Side-chain swaps in a minibinder against a putative phage tail assembly chaperone

The target was a putative phage tail assembly chaperone from the Vibrio harveyi group, possibly just one domain of it. The site was a largely helical surface with adjoining loops.

Target sequence: MSDKTESKMQPIAIDENEALKILEGFAAKNEIIVPFVVNGQMLHEGIKFNVPLERYNKFLNDSQSGKQSMTATAKNFLIDIVDKEHKAFLIKSLQVKGVLNYFMERVTSEAQPNFGETLD

Starting binder, 78 residues: QRFDAADDDSDRLFILIIILRNLLPDEEARREFRKLLEELQRGEDREAILEEAIRILDRYSPRNKDRYRRLIDNFRSQ

In the starting design, binder helix 1 lay along target Phe59, Met70, Ala74, Leu100 and Met104, while binder helix 4 reached target Gln64. All structures and effects described here came from prediction, with no binding measured. Every swap was in the binder, and each variant was compared with the parent, meaning the best design up to that point.

1. Ala6→Thr + Ile15→Leu was predicted to leave binding about the same. Leu15 kept isoleucine's contacts with target Met70, Ala74 and Met104 but not Leu100, a conservative exchange on a hydrophobic patch. Ala6, in a loop, had only grazed target Thr71, and threonine found no lasting partner. Neither swap was kept.

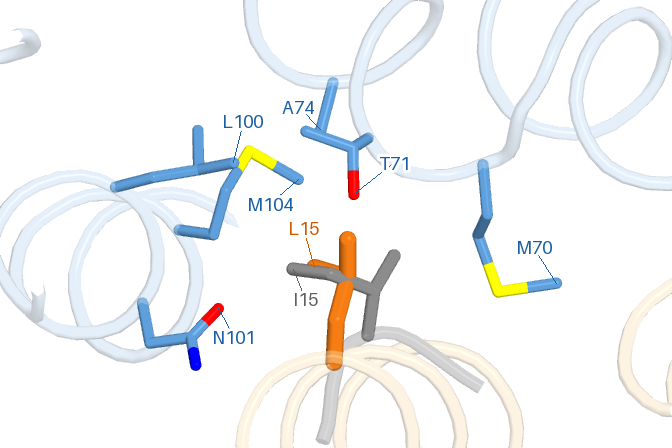
Ile15→Leu near target Met70, Ala74, Leu100 and Met104, with the old side chain gray, the new one orange and target residues blue. Here and below, any dashes link polar atoms that lie close in one sampled model; the discussion ignores those that don't recur across predictions.

2. Asp7→Glu made no appreciable difference to predicted affinity. The longer loop side chain gave up hydrogen bonds to target Ser69 and Thr71 for a salt bridge with target Lys75, apparently an even trade. The parent stayed.

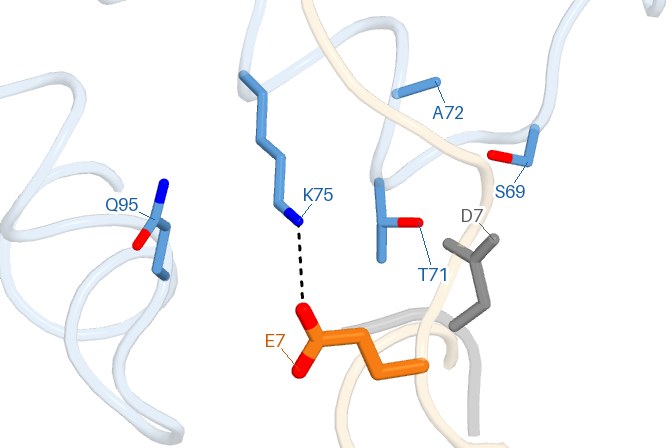
Asp7→Glu beside target Ser69, Thr71 and Lys75.

3. Ile15→Leu + Arg67→Gln was predicted to bind better and became the parent. Leu15 sat as in variant 1, while Gln67 in helix 4 rested against target Gln64, where arginine had made no stable contact. Binder Ile19 also reached target Met70. Binder Asp11 lost its salt bridge to target Lys97, and its hydrogen bond to target Asn101 became a backbone one. Variant 1 hinted that Gln67 mattered more, but neither swap was tested alone.

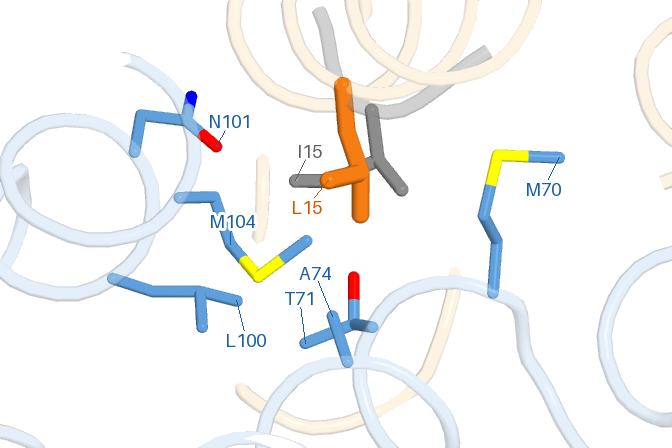
Ile15→Leu among target Met70, Ala74, Leu100 and Met104.

4. Asp7→Asn + Ile18→Phe was expected to reduce affinity sharply and was dropped. The complex could not be modelled reliably. Asp7 had no settled contact in this parent, whereas Ile18 fitted against target Met104, Glu105 and Thr108. Crowding by the aromatic ring was therefore a plausible cause, though an unproven one.

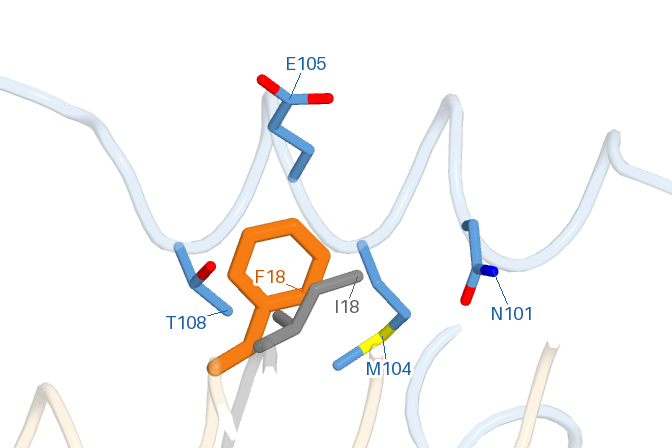
Ile18→Phe with target Met104, Glu105 and Thr108.

5. With Asp7→Glu + Asp11→Lys, predicted binding was essentially unchanged, and so was the parent. Lys11 in helix 1 lay against target Lys97 and Gly98 and kept the backbone hydrogen bond to target Asn101. Glu7 just brushed that same lysine, and binder Phe14 lost touch with target Glu105. The tolerated charge reversal suggested that this parent did not depend on an acid at position 11.

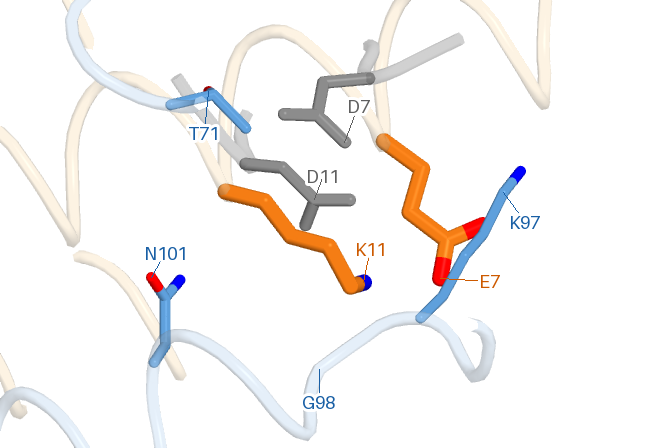
Asp11→Lys + Asp7→Glu near target Thr71, Lys97, Gly98 and Asn101.

6. Leu37→Pro + Leu71→Gln was predicted to weaken binding and was discarded. Leu71 had leaned on target Ser63 and Gln64, but glutamine reached only the latter. The binder shifted, and its Gln67 came away from the target. Leu37 had scarcely met target Glu105, yet proline could have distorted helix 2, so either swap might have been responsible.

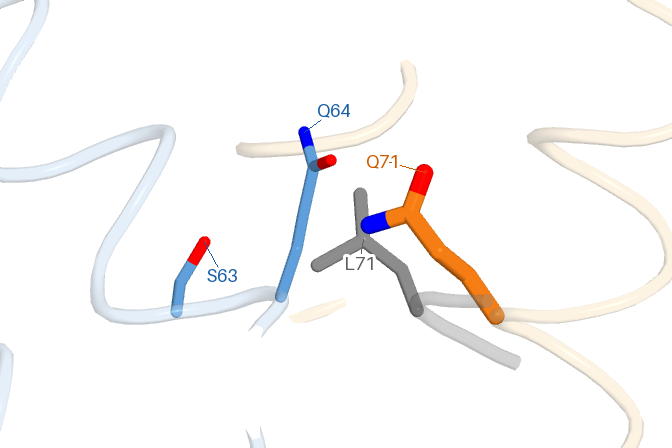
Leu71→Gln beside target Ser63 and Gln64.

7. Arg12→Gln was predicted to bind worse and was not kept. Arginine had no regular target partner, and glutamine only skimmed target Met70 and Thr71. The binder's N-terminus gained contacts, including a salt bridge from Arg2 to target Asp80, while binder Asp11 lost its backbone hydrogen bond to target Asn101. These contacts did not clearly explain the decline.

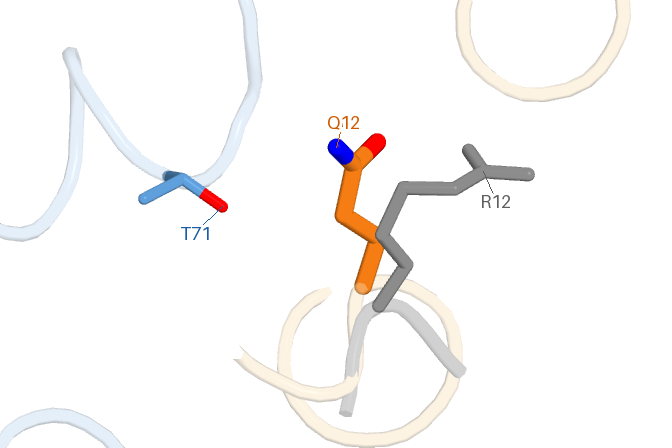
Arg12→Gln next to target Thr71.

8. Leu16→Val was expected to reduce affinity, so leucine stayed. Valine still touched target Met70, but the binder moved and its Leu71 lost target Ser63 and Gln64. Being shorter and less comfortable in a helix, valine may have given poorer support to the arrangement of helices 1 and 4.

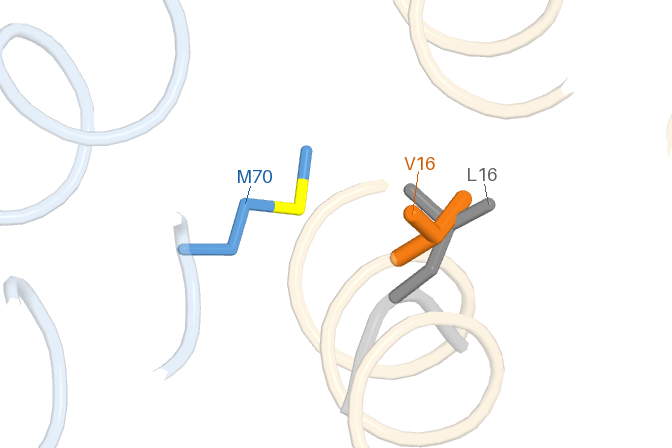
Leu16→Val against target Met70.

9. For Leu15→Val + Arg70→Ala, the prediction was weaker binding, and the parent stood. Val15 retained target Met70 and Ala74 but fell short of Met104, while alanine removed the hydrogen bond from binder Arg70 in helix 4 to target Gln64. The binder also changed position. Both truncations cost contacts, and their effects could not be separated.

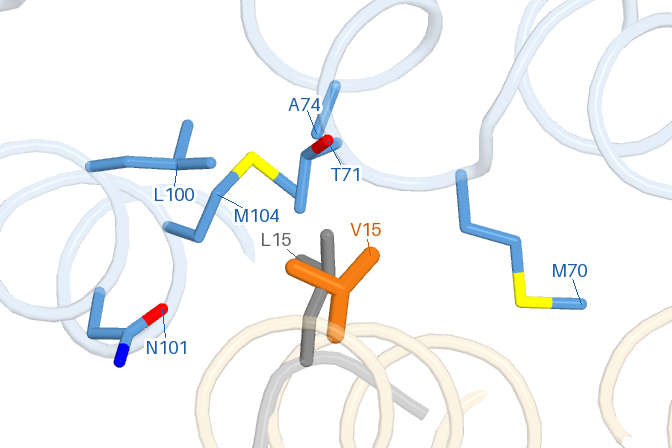
Leu15→Val facing target Met70, Ala74 and Met104.

10. Ala5→Asp + Leu15→Glu was predicted to bind worse and was set aside. Asp5 made only glancing contact with target Ser69 and Ala72. Glu15 kept leucine's neighbors and added target Thr71 and Leu100. Touching more was no benefit here, probably because a carboxylate is costly to strip of water in mostly nonpolar surroundings.

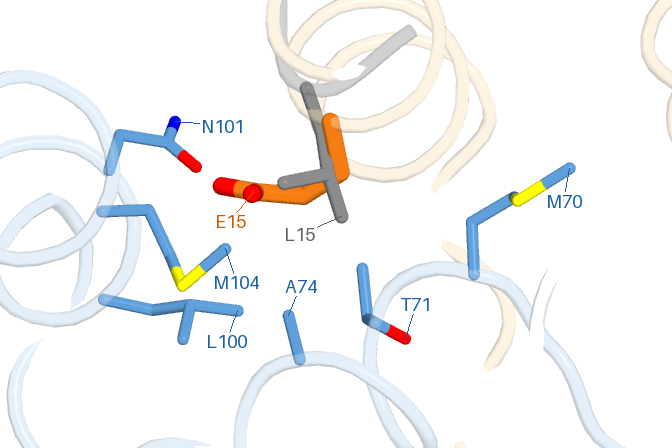
Leu15→Glu amid target Met70, Thr71, Ala74, Leu100 and Met104.

11. Leu15→His + Leu71→Thr was expected to reduce affinity and went no further. His15 reached target Leu100 but lost Met70, and binder Thr71 kept only a faint contact with target Gln64. The binder shifted, separating its Ile19 from target Phe59. Both swaps replaced leucine with something more polar, and either could have loosened the fit.

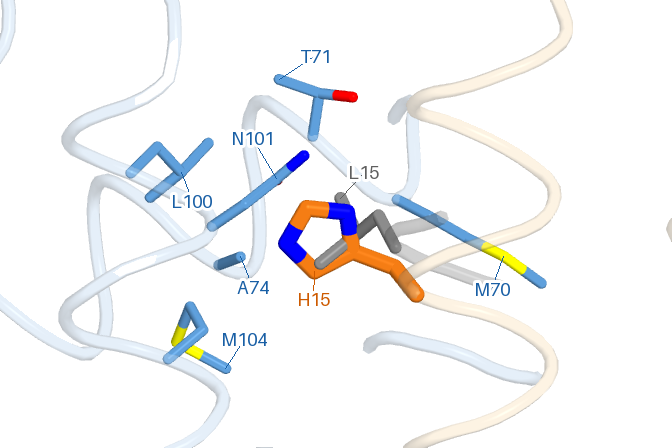
Leu15→His near target Met70, Ala74, Leu100 and Met104.

12. Phe14→Gln + Leu15→Ser was predicted to weaken binding and was also dropped. Both new side chains hydrogen-bonded to target Asn101. However, phenylalanine's contact with target Glu105 disappeared, as did leucine's with target Met70, Ala74 and Met104. The new polar bonds apparently could not repay the loss of buried nonpolar surface.

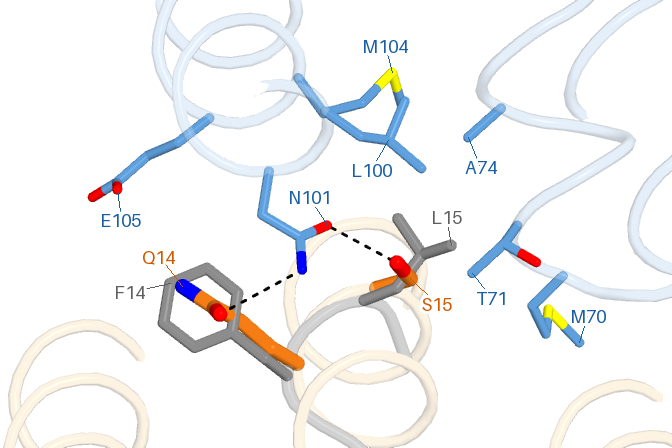
Leu15→Ser + Phe14→Gln with target Met70, Ala74, Asn101, Met104 and Glu105.

13. Leu15→Lys was predicted to bind far worse, leaving the parent in place. No trustworthy bound arrangement emerged, so lysine's contacts could not be read. As a lone swap, it gave the clearest sign that the patch formed by target Met70, Ala74 and Met104 disfavored a charged side chain.

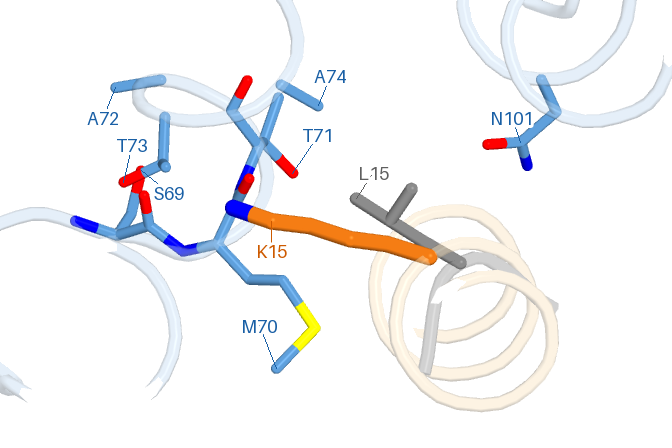
Leu15→Lys, laid onto the parent's pose, near target Met70, Thr71, Ala74 and Asn101.

14. Asn22→Leu was expected to enhance affinity greatly and became the new parent. Asparagine, in helix 1, had touched and hydrogen-bonded to target Tyr56. Leucine gave up that bond but nestled among target Tyr56, Phe59, Leu60 and Thr108. Binder Leu23 also reached target Leu60, and binder Gln67 and Arg70 added interactions with target Gln64. Leucine most likely filled a hydrophobic pocket that the amide had used poorly.

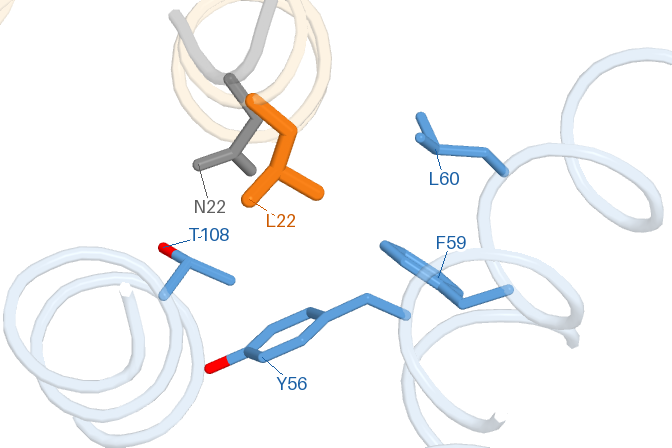
Asn22→Leu among target Tyr56, Phe59, Leu60 and Thr108.

15. Glu27→Arg had little effect on predicted binding and was not adopted. Arginine formed a salt bridge from helix 2 to target Glu117, where glutamate had had no consistent partner. Ion pairs at the edge of an interface often gain little over interacting with water, which may have applied here.

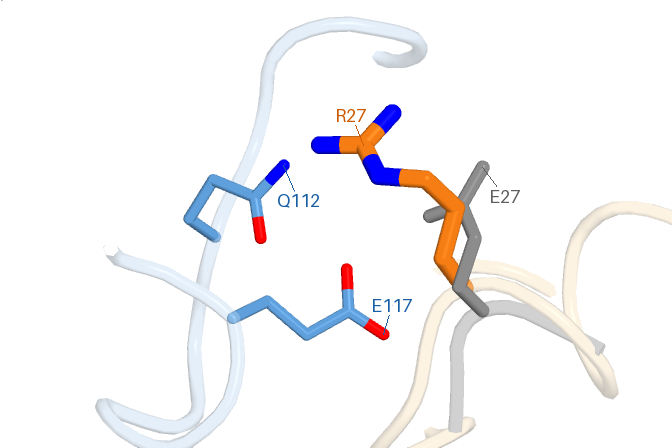
Glu27→Arg near target Gln112 and Glu117.

16. Leu40→Val was predicted to bind about as well as the parent, which was retained. Neither side chain engaged the target from this spot in helix 2. Binder Gln78 lost contact with target Ser69, at no evident cost.

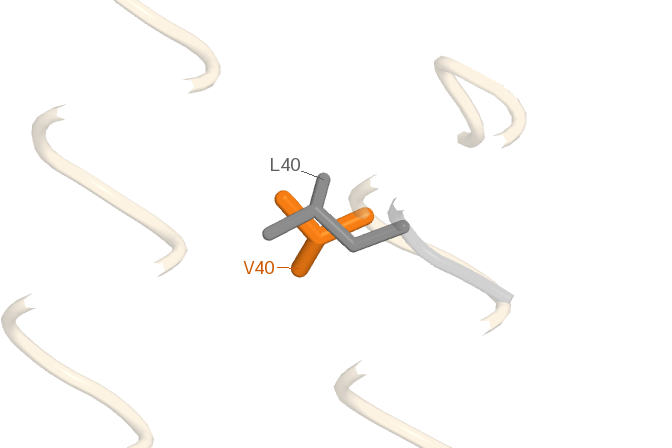
Leu40→Val, with no target residue close enough to be drawn.

17. Leu15→Phe + Arg70→Gln was predicted to weaken binding severely and was rejected. The model could not place the binder with confidence. Phenylalanine may have been too bulky for leucine's space by target Met70, Ala74 and Met104. Binder Arg70 had also been lying against and hydrogen-bonding to target Gln64, so the ring could not be blamed alone.

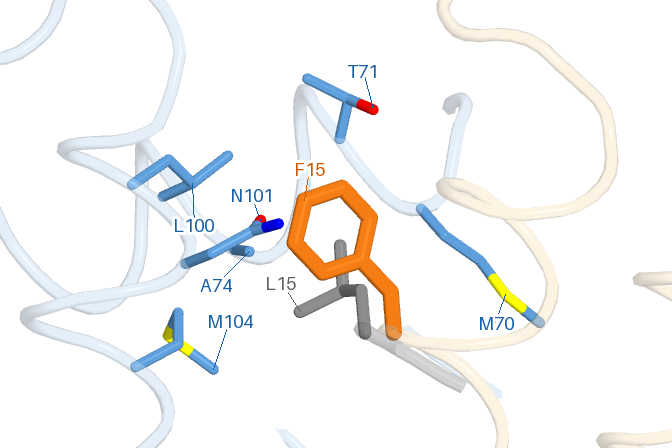
Leu15→Phe with target Met70, Ala74, Leu100 and Met104.

18. Pro25→Arg + Leu71→Ile was predicted to bind better and was carried forward. Ile71 preserved leucine's contacts with target Ser63 and Gln64. Loop position 25 traded a marginal contact with target Gln112 for one with target Glu117, and binder Gln67 lost its hydrogen bond to target Gln64. The contacts neither explained the gain nor showed which swap produced it.

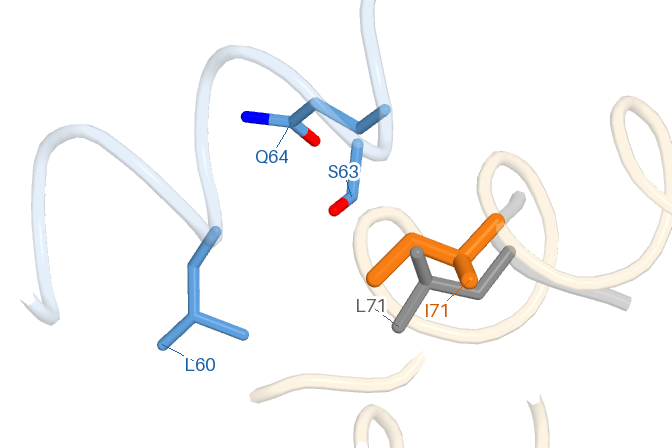
Leu71→Ile beside target Leu60, Ser63 and Gln64.

Variant 18 was the best design overall and was predicted to bind far better than the start, with a confidently modelled interface. It carried Ile15→Leu + Asn22→Leu + Pro25→Arg + Arg67→Gln + Leu71→Ile.

Final binder: QRFDAADDDSDRLFLLIIILRLLLRDEEARREFRKLLEELQRGEDREAILEEAIRILDRYSPRNKDQYRRIIDNFRSQ

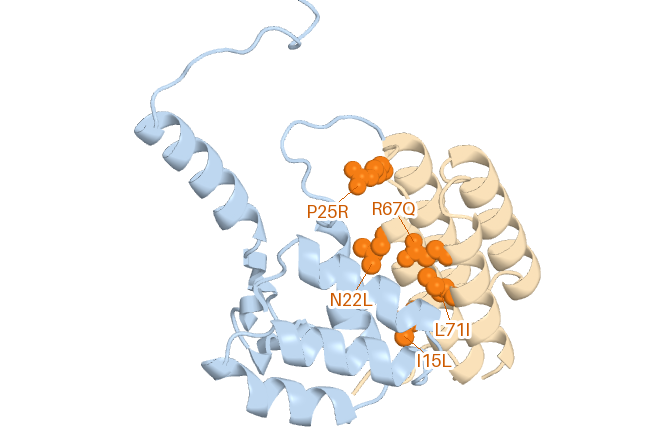
The final complex, with the target pale blue, the binder pale orange and side chains that differ from the start as orange spheres.

Overall, the predictions favored a ridge of medium-sized aliphatic side chains on binder helix 1. The clearest preference was for leucine at 22, against target Tyr56, Phe59, Leu60 and Thr108. Position 15 suited leucine or isoleucine against target Met70, Ala74 and Met104, and leucine beat valine at 16. Phe14, Ile18 and Ile19 completed this face.

On binder helix 4, the favored designs surrounded target Gln64 with Gln67, a hydrogen-bonding Arg70 and isoleucine or leucine at 71, although none of these was tested in isolation.

The predictions argued against charge at binder position 15 and against replacing Arg12 with glutamine. Less firmly, since the swaps came in pairs, they disfavored small or polar residues at 15, polar residues at 71, phenylalanine at 15 or 18, and proline within helix 2. New salt bridges from positions 7 and 27 brought no predicted benefit, whereas filling the hydrophobic pocket at 22 brought the largest.